User: Which surface of the target does this minibinder cover?

Model: It starts on a mostly helical, lysine-rich face of a bacterial HNH endonuclease 5 domain-containing protein. Every structure and outcome here is a computed prediction, untested by experiment.

User: Here are the sequences.

Target: MVKCPRCGLEVSELQSVDSDLVTKLQQLGDTGALPAQVCLGCLSDLRKTASRASGGVLLAHERAKEQHRLHLWKSRVQLIKRARLMMSEKNYSEAAVAYEKYLKILEIVFGTKKGEVLTPGMFKDHARTSELTVVASVYWDLLRIYDSNEKYADRQLVSAKQLAVFVRFTPIFPDIIRKAEVYVRQAKNPGIIKVFLKGSAEQRPRCFIATSAFESPVALEVQLLRHFRDHSLRRSTVGRGVIHLYERLSPGIARFLDKNASLKPFVRVVLRFVVKRIS

Starting binder: MDELEEELFDLIFKFYDSKDFEEAYRILKLLKRLMTPEQFRRFVRENSDIIYAYFYYYFPEEFEEYLEE

The two are predicted to dock like this:
């Protein structure tokens, strides 16, 4: 007969407290001296405590993280407003700090891993197209701010590459291209502006998706026009009329283009012209 | 802009770029050393949400110590 060192109950046999259980109890802040062996009743109690407290503590911790991410997400609105004000006041250094903080907030909210950068695919759950437009506008502003001095060239290059990735999913795409074509003439580092222009004109995956667009509903041009519809046109009376007409006619246009593959180059020219005019 | 101010902005940008807790922690210590105490308190106050995300999840006791200072 041995006495349990935890409860004092006399039992015939003690049980070993395994290292996994000790670890869980220490994570819960149980820093009391744990005997190496306890009775079956105490072992059961310790496992219930670790299971219940582990589940409850882990849930509380995960809730705190999620609540904090929501707070960060909400805080981005005022941060962007402040950054825009700094831009209008020509306080470009502080605007850049606010913009880089905004991008970091998004990285935290989306849980980006070490070495991972923001991608448009991360925005599916959080304000899809409208936030993509904000992100693109931030990279456009940073691209111009960082043009001020060659020491920012590495940051400017990142901004140019990211802008090319994001802007194609936004209704501001034609406007940003037009502005960049003008800006390159005046830029202190026109080579980096040209990196953006080349990256935004990349045709490899978008051409395959665009060609399949009239054979598939997920074409990038359709997604771009859908985004423009939802976040620009829908907010005006004329825009709502255009949306109504488009929705009425688009199934017929898609079927027609499926039957007339020779019209694909014409459709590309027309869409490119429309995108230029919208800009 | 003088060279100290440029160095502080560069460190702030690197702080936001960091995804490595050890790097972010080291940069924060550098900022504390290079800034005046009032500048550092303002930086911590303005960035408390980001600092909280970095350090509360991984170094909660050390983060609380920094807030008290």

Replacements are in the binder, and the residues they touch are the target's. What about p.Lys19Tyr, p.Tyr56Val and p.Glu61Arg? Loop residue Lys19 meets Lys114 and the Glu116 backbone, Tyr56 rests on His61, and Glu61 has no steady partner.

Model: This candidate is predicted to bind much more tightly and becomes the incumbent. Tyr19 hydrogen-bonds to Glu107 and lies against Lys113 and Lys114, Val56 meets Lys65, and Arg61 stays free. Removing a positive charge beside lysines may help, though no replacement is isolated.

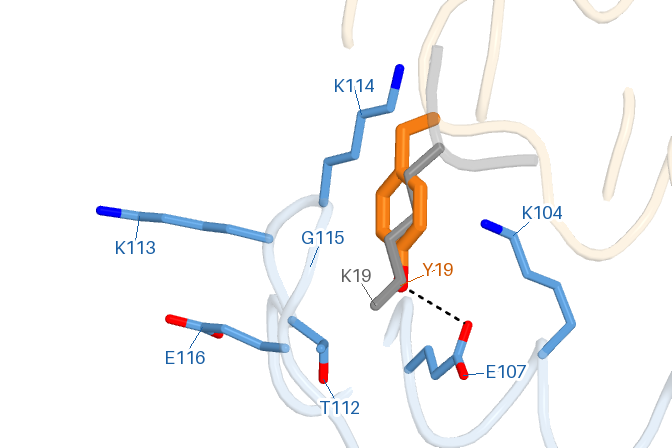
Replacement p.Lys19Tyr near Glu107, Lys113 and Lys114, with the old side chain gray, the new orange and target residues blue. These views use one predicted model apiece and draw its polar contacts as dashes; the text counts only contacts that most of the models share.

User: And p.Tyr16Lys with p.Ile50Val? Tyr16, in helix 1, covers Val97, Glu100, Lys101 and Lys104; Ile50, in helix 3, shares both lysines.

Model: Expect a much weaker binder, with no reliable placement. Plausibly, lysine repels those lysines while valine covers less of their hydrocarbon stems.

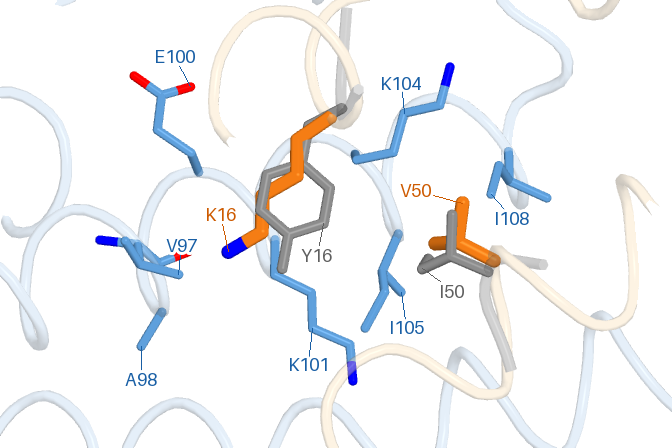
Replacements p.Tyr16Lys and p.Ile50Val overlaid on the earlier pose, near Lys101 and Lys104.

User: What about p.Tyr16Ile, p.Tyr52Val and p.Glu64Asp? Tyr16 spans that patch, Tyr52 leans on His68, and Glu64 has no lasting contact.

Model: Predicted binding is far weaker, and the pose is uncertain. Small branched side chains may be poor substitutes for broad rings.

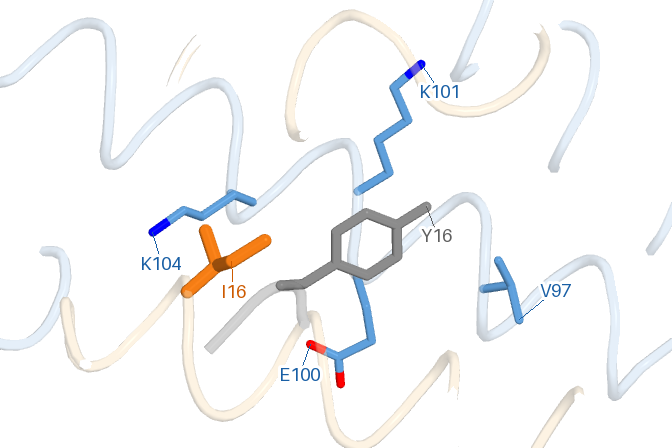
Replacement p.Tyr16Ile overlaid on the earlier pose, near Val97, Glu100, Lys101 and Lys104.

User: Suppose p.Phe13Arg joins p.Tyr16Pro and p.Glu64Asp? Phe13 sits beside Tyr16, against Ala96, Val97, Glu100, Tyr146 and Arg155.

Model: That is expected to be a much weaker binder, without a dependable pose. Arginine may repel Arg155, and proline probably disrupts helix 1.

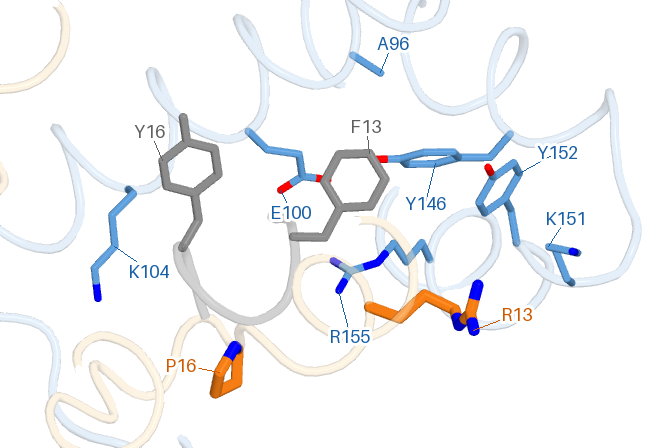
Replacements p.Phe13Arg and p.Tyr16Pro overlaid on the earlier pose, near Glu100, Tyr146 and Arg155.

User: How about p.Glu6Pro, p.Ile50Tyr and p.Val56Ile? Glu6 forms a salt bridge with Lys151, Ile50 meets Lys101 and Lys104, and Val56 touches Lys65.

Model: The candidate is predicted to bind far more weakly. Its placement is unresolved, but proline removes the pairing charge and tyrosine may crowd position 50.

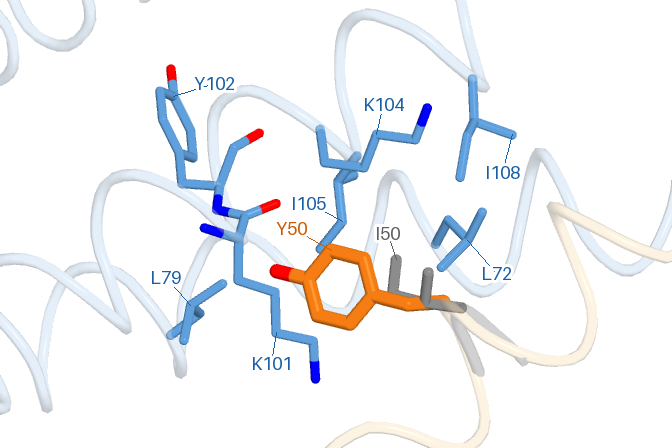
Replacement p.Ile50Tyr overlaid on the earlier pose, near Lys101, Lys104 and Ile108.

User: And p.Met1Gln, p.Glu6Ala and p.Val56Ser? Met1 grazes Ser93 and Tyr152, while Glu6 holds Lys151 and Val56 meets Lys65.

Model: A weaker binder is expected. Gln1 has no steady partner, Ala6 only brushes Lys151, and Ser56 skims His61. The missing salt bridge is a plausible cause.

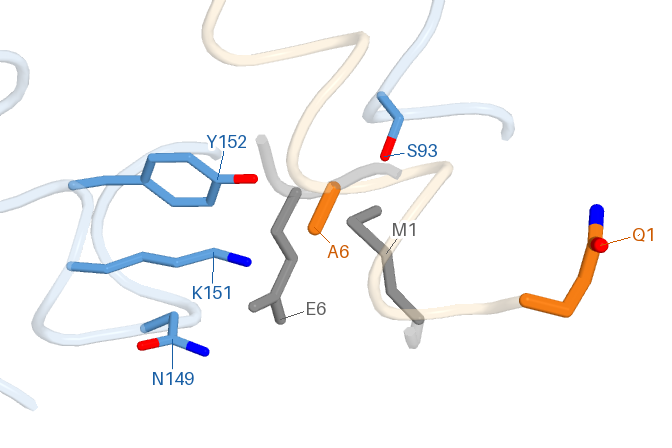
Replacements p.Glu6Ala and p.Met1Gln near Ser93, Lys151 and Tyr152.

User: What of p.Glu6Asn, p.Ala53Leu and p.Tyr54Ala? Besides Glu6's bridge, Ala53 lightly touches His68 and Ile108, and Tyr54 grazes Lys104.

Model: This one is predicted to bind more weakly. Asn6 keeps a backbone hydrogen bond to Lys151, Leu53 meets Lys65 and His68, and Ala54 loses contact. The added packing apparently cannot offset the lost charge and ring.

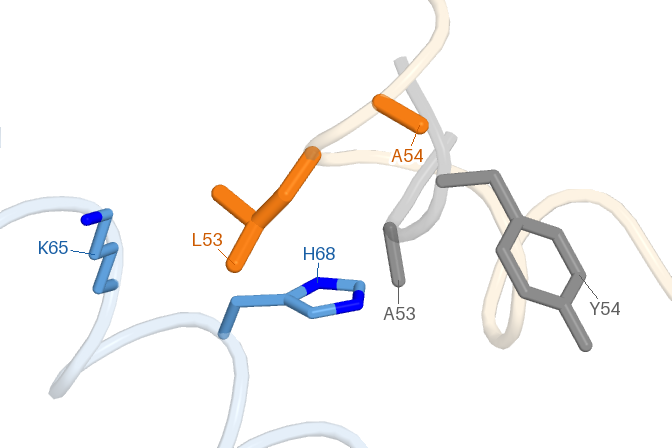
Replacements p.Ala53Leu and p.Tyr54Ala near Lys65 and His68, with the old binder overlaid on the new pose.

User: And p.Tyr54Lys with p.Glu64Lys? Of the two original residues, only Tyr54 reaches the target, at Lys104.

Model: The prediction is much weaker binding. Lys54 sits near Lys104, suggesting repulsion, while Lys64 stays free. The binder's Ile12 also loses Val97.

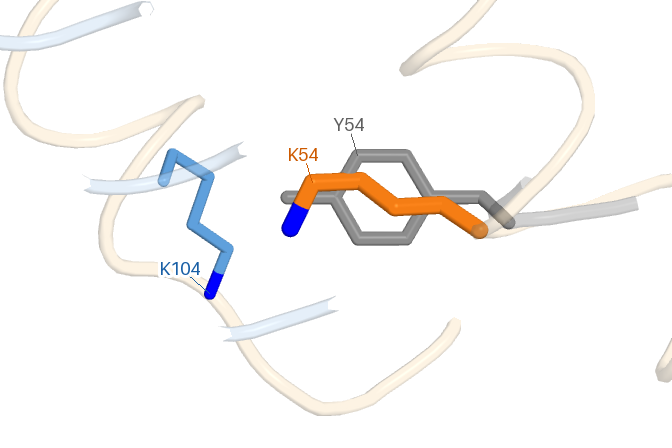
Replacement p.Tyr54Lys beside Lys104.

User: Consider p.Phe9Leu, p.Ser18Phe and p.Tyr19Glu. Phe9 covers Ser93 and Val97, Ser18 has a backbone hydrogen bond to Lys104, and Tyr19 meets Glu107, Lys113 and Lys114.

Model: Together they are expected to give a weaker binder. Leu9 and Phe18 make only glancing contacts, and Glu19 keeps just Lys114. Losing hydrogen bonds at both loop positions may explain it.

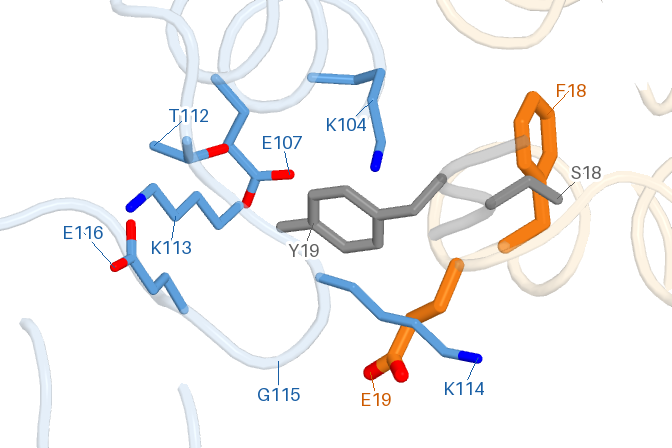
Replacements p.Tyr19Glu and p.Ser18Phe near Lys104, Glu107 and Lys114.

User: What about p.Glu6Lys, p.Phe9Trp and p.Asp49Glu? Glu6 pairs with Lys151, Phe9 covers Ser93 and Val97, and Asp49 contacts His68 and Leu72 while pairing with Lys101.

Model: Binding is predicted to be much weaker. Trp9 adds Glu94 and Glu49 gains His71, but both salt bridges disappear. Lys6 now brushes Lys151, probably unfavorably.

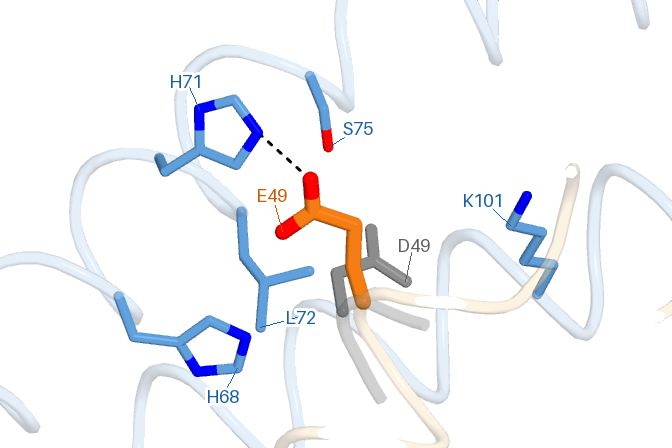
Replacement p.Asp49Glu near His68, His71, Leu72 and Lys101.

User: And p.Phe9Leu with p.Ala53Tyr? Phe9 lies on Ser93 and Val97; Ala53 scarcely reaches His68 and Ile108.

Model: This pair is expected to make a stronger binder and becomes the incumbent. Leu9 keeps only Ser93, while Tyr53 settles against Ile108. The ring may fill space alanine leaves empty, though credit is shared.

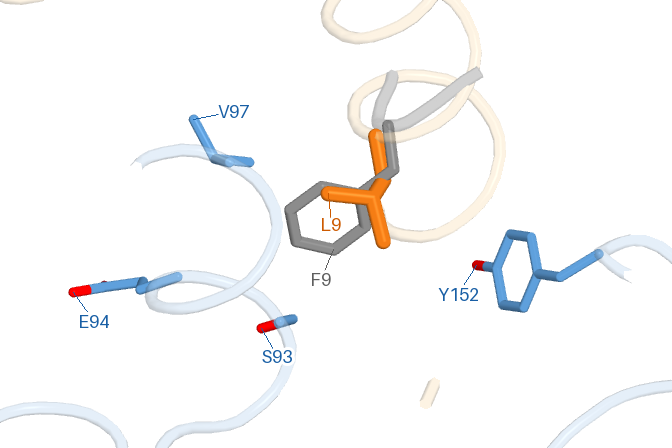
Replacement p.Phe9Leu near Ser93 and Val97.

User: How about p.Glu6Trp, p.Ile50Asp and p.Tyr53Ile? The current residues touch Lys151, Lys101 and Ile108, respectively.

Model: It is predicted to bind far more weakly. The pose shifts: Trp6 meets Lys151 and Tyr152, Asp50 lies against Lys101, and Ile53 reaches His68, Leu72 and Ile108. The binder's Glu6 and Asp49 salt bridges are gone, and partly burying Asp50 may be costly.

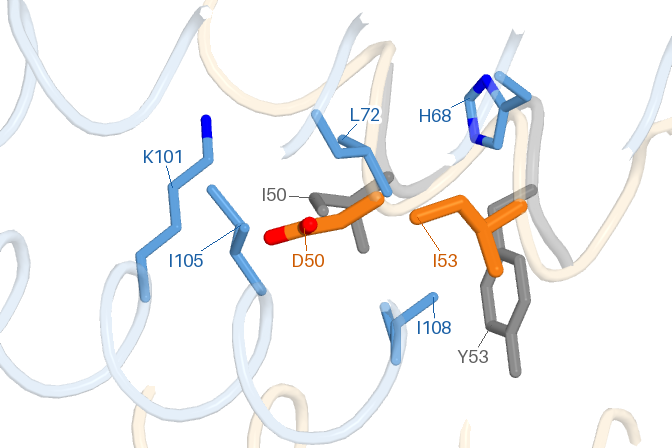
Replacements p.Ile50Asp and p.Tyr53Ile near Leu72, Lys101 and Ile108, with the old binder overlaid on the new pose.

User: Then p.Leu9Tyr, p.Tyr16Gln and p.Tyr19Asp? Leu9 touches Ser93, Tyr16 spans Val97 to Lys104, and Tyr19 contacts Glu107 and Thr112 through Lys114.

Model: A much weaker binder is predicted. Tyr9 gains a hydrogen bond to Glu94, but Gln16 loses Glu100 and Lys104, and Asp19 retains only Lys114. Losing both rings likely outweighs the gain.

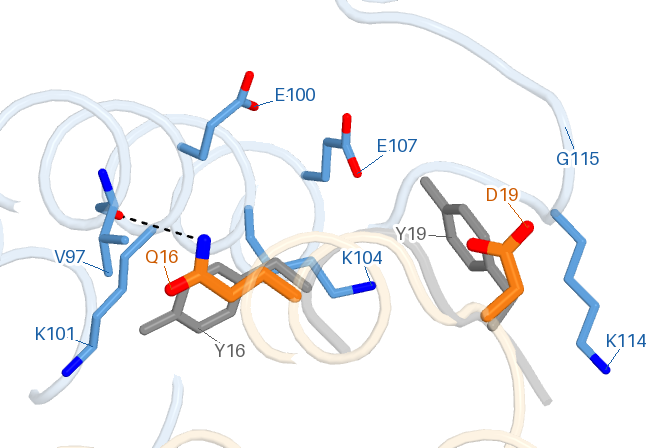
Replacements p.Tyr19Asp and p.Tyr16Gln near Val97, Lys101, Glu107 and Lys114.

User: And p.Asp49Gly with p.Pro60Glu? Asp49 contacts His68, Leu72 and Lys101; Pro60 has no steady partner.

Model: Predicted binding is essentially unchanged, so the incumbent stays. Gly49 keeps only the backbone hydrogen bond to His68. Glu60 pairs with Lys65 but also nears Glu62, so gains and losses may cancel.

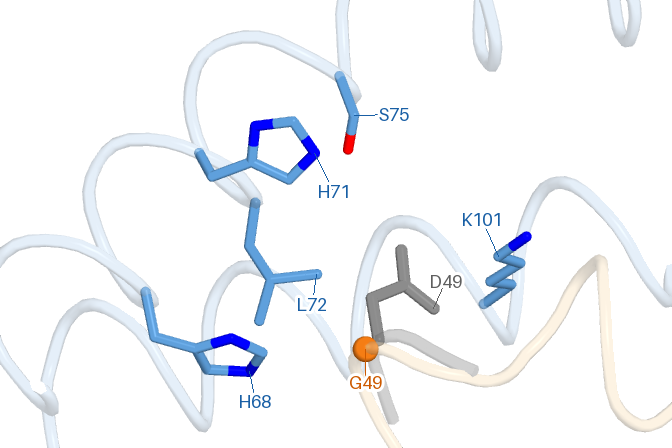
Replacement p.Asp49Gly near His68, Leu72 and Lys101.

User: What about p.Lys29Glu, p.Asp49Ser and p.Val56Ser? Lys29, in helix 2, is unpartnered, Asp49 has those same contacts, and Val56 grazes His61 and Lys65.

Model: This candidate is predicted to bind more tightly and takes over as incumbent. Glu29 pairs with Lys3, Ser49 hydrogen-bonds to His68, and Ser56 skims Asp30, Gly32 and His61. The pose shifts, bringing the binder's Phe21 onto Arg6 and Pro35, and its Tyr25 onto Cys7. Recruiting this extra patch may explain the gain.

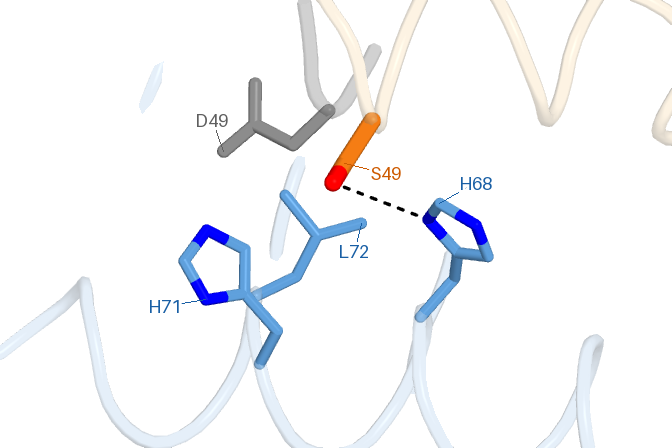
Replacement p.Asp49Ser near His68, His71 and Leu72, with the old binder overlaid on the new pose.

User: Which design is best overall?

Model: That last incumbent, expected to be a much stronger binder than the start: MDELEEELLDLIFKFYDSYDFEEAYRILELLKRLMTPEQFRRFVRENSSIIYYYFSYYFPREFEEYLEE

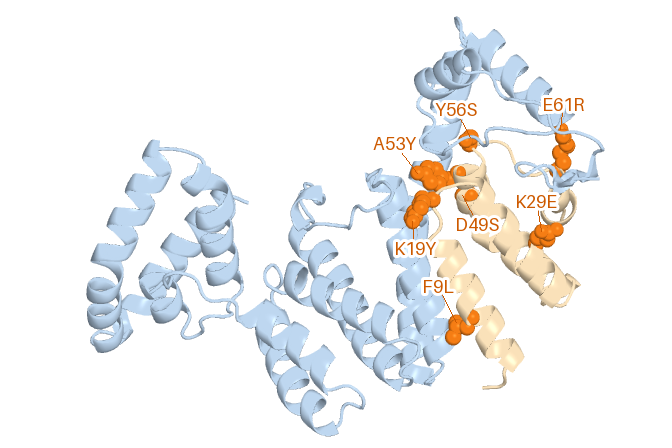
The final complex, with the target pale blue, the binder pale orange and side chains differing from the start as orange spheres.

User: What does this target want?

Model: The predictions favor aromatic rings at binder positions 13 and 16, over the target helix running from Ala96 to Lys104, with tyrosine at 19 near Lys114 and at 53 against Ile108. Isoleucine suits position 50, and serine suffices at 49. Acidic Glu6, Asp17 and Glu29 pair with the target's Lys151, Arg155 and Lys3, while the binder's Phe21 and Tyr25 cover the N-terminal patch.

The predictions disfavor positive charges facing target lysines, proline in helix 1, and giving up Glu6, Tyr16, Ile50 or Tyr54. Since replacements come in groups, each preference remains an inference.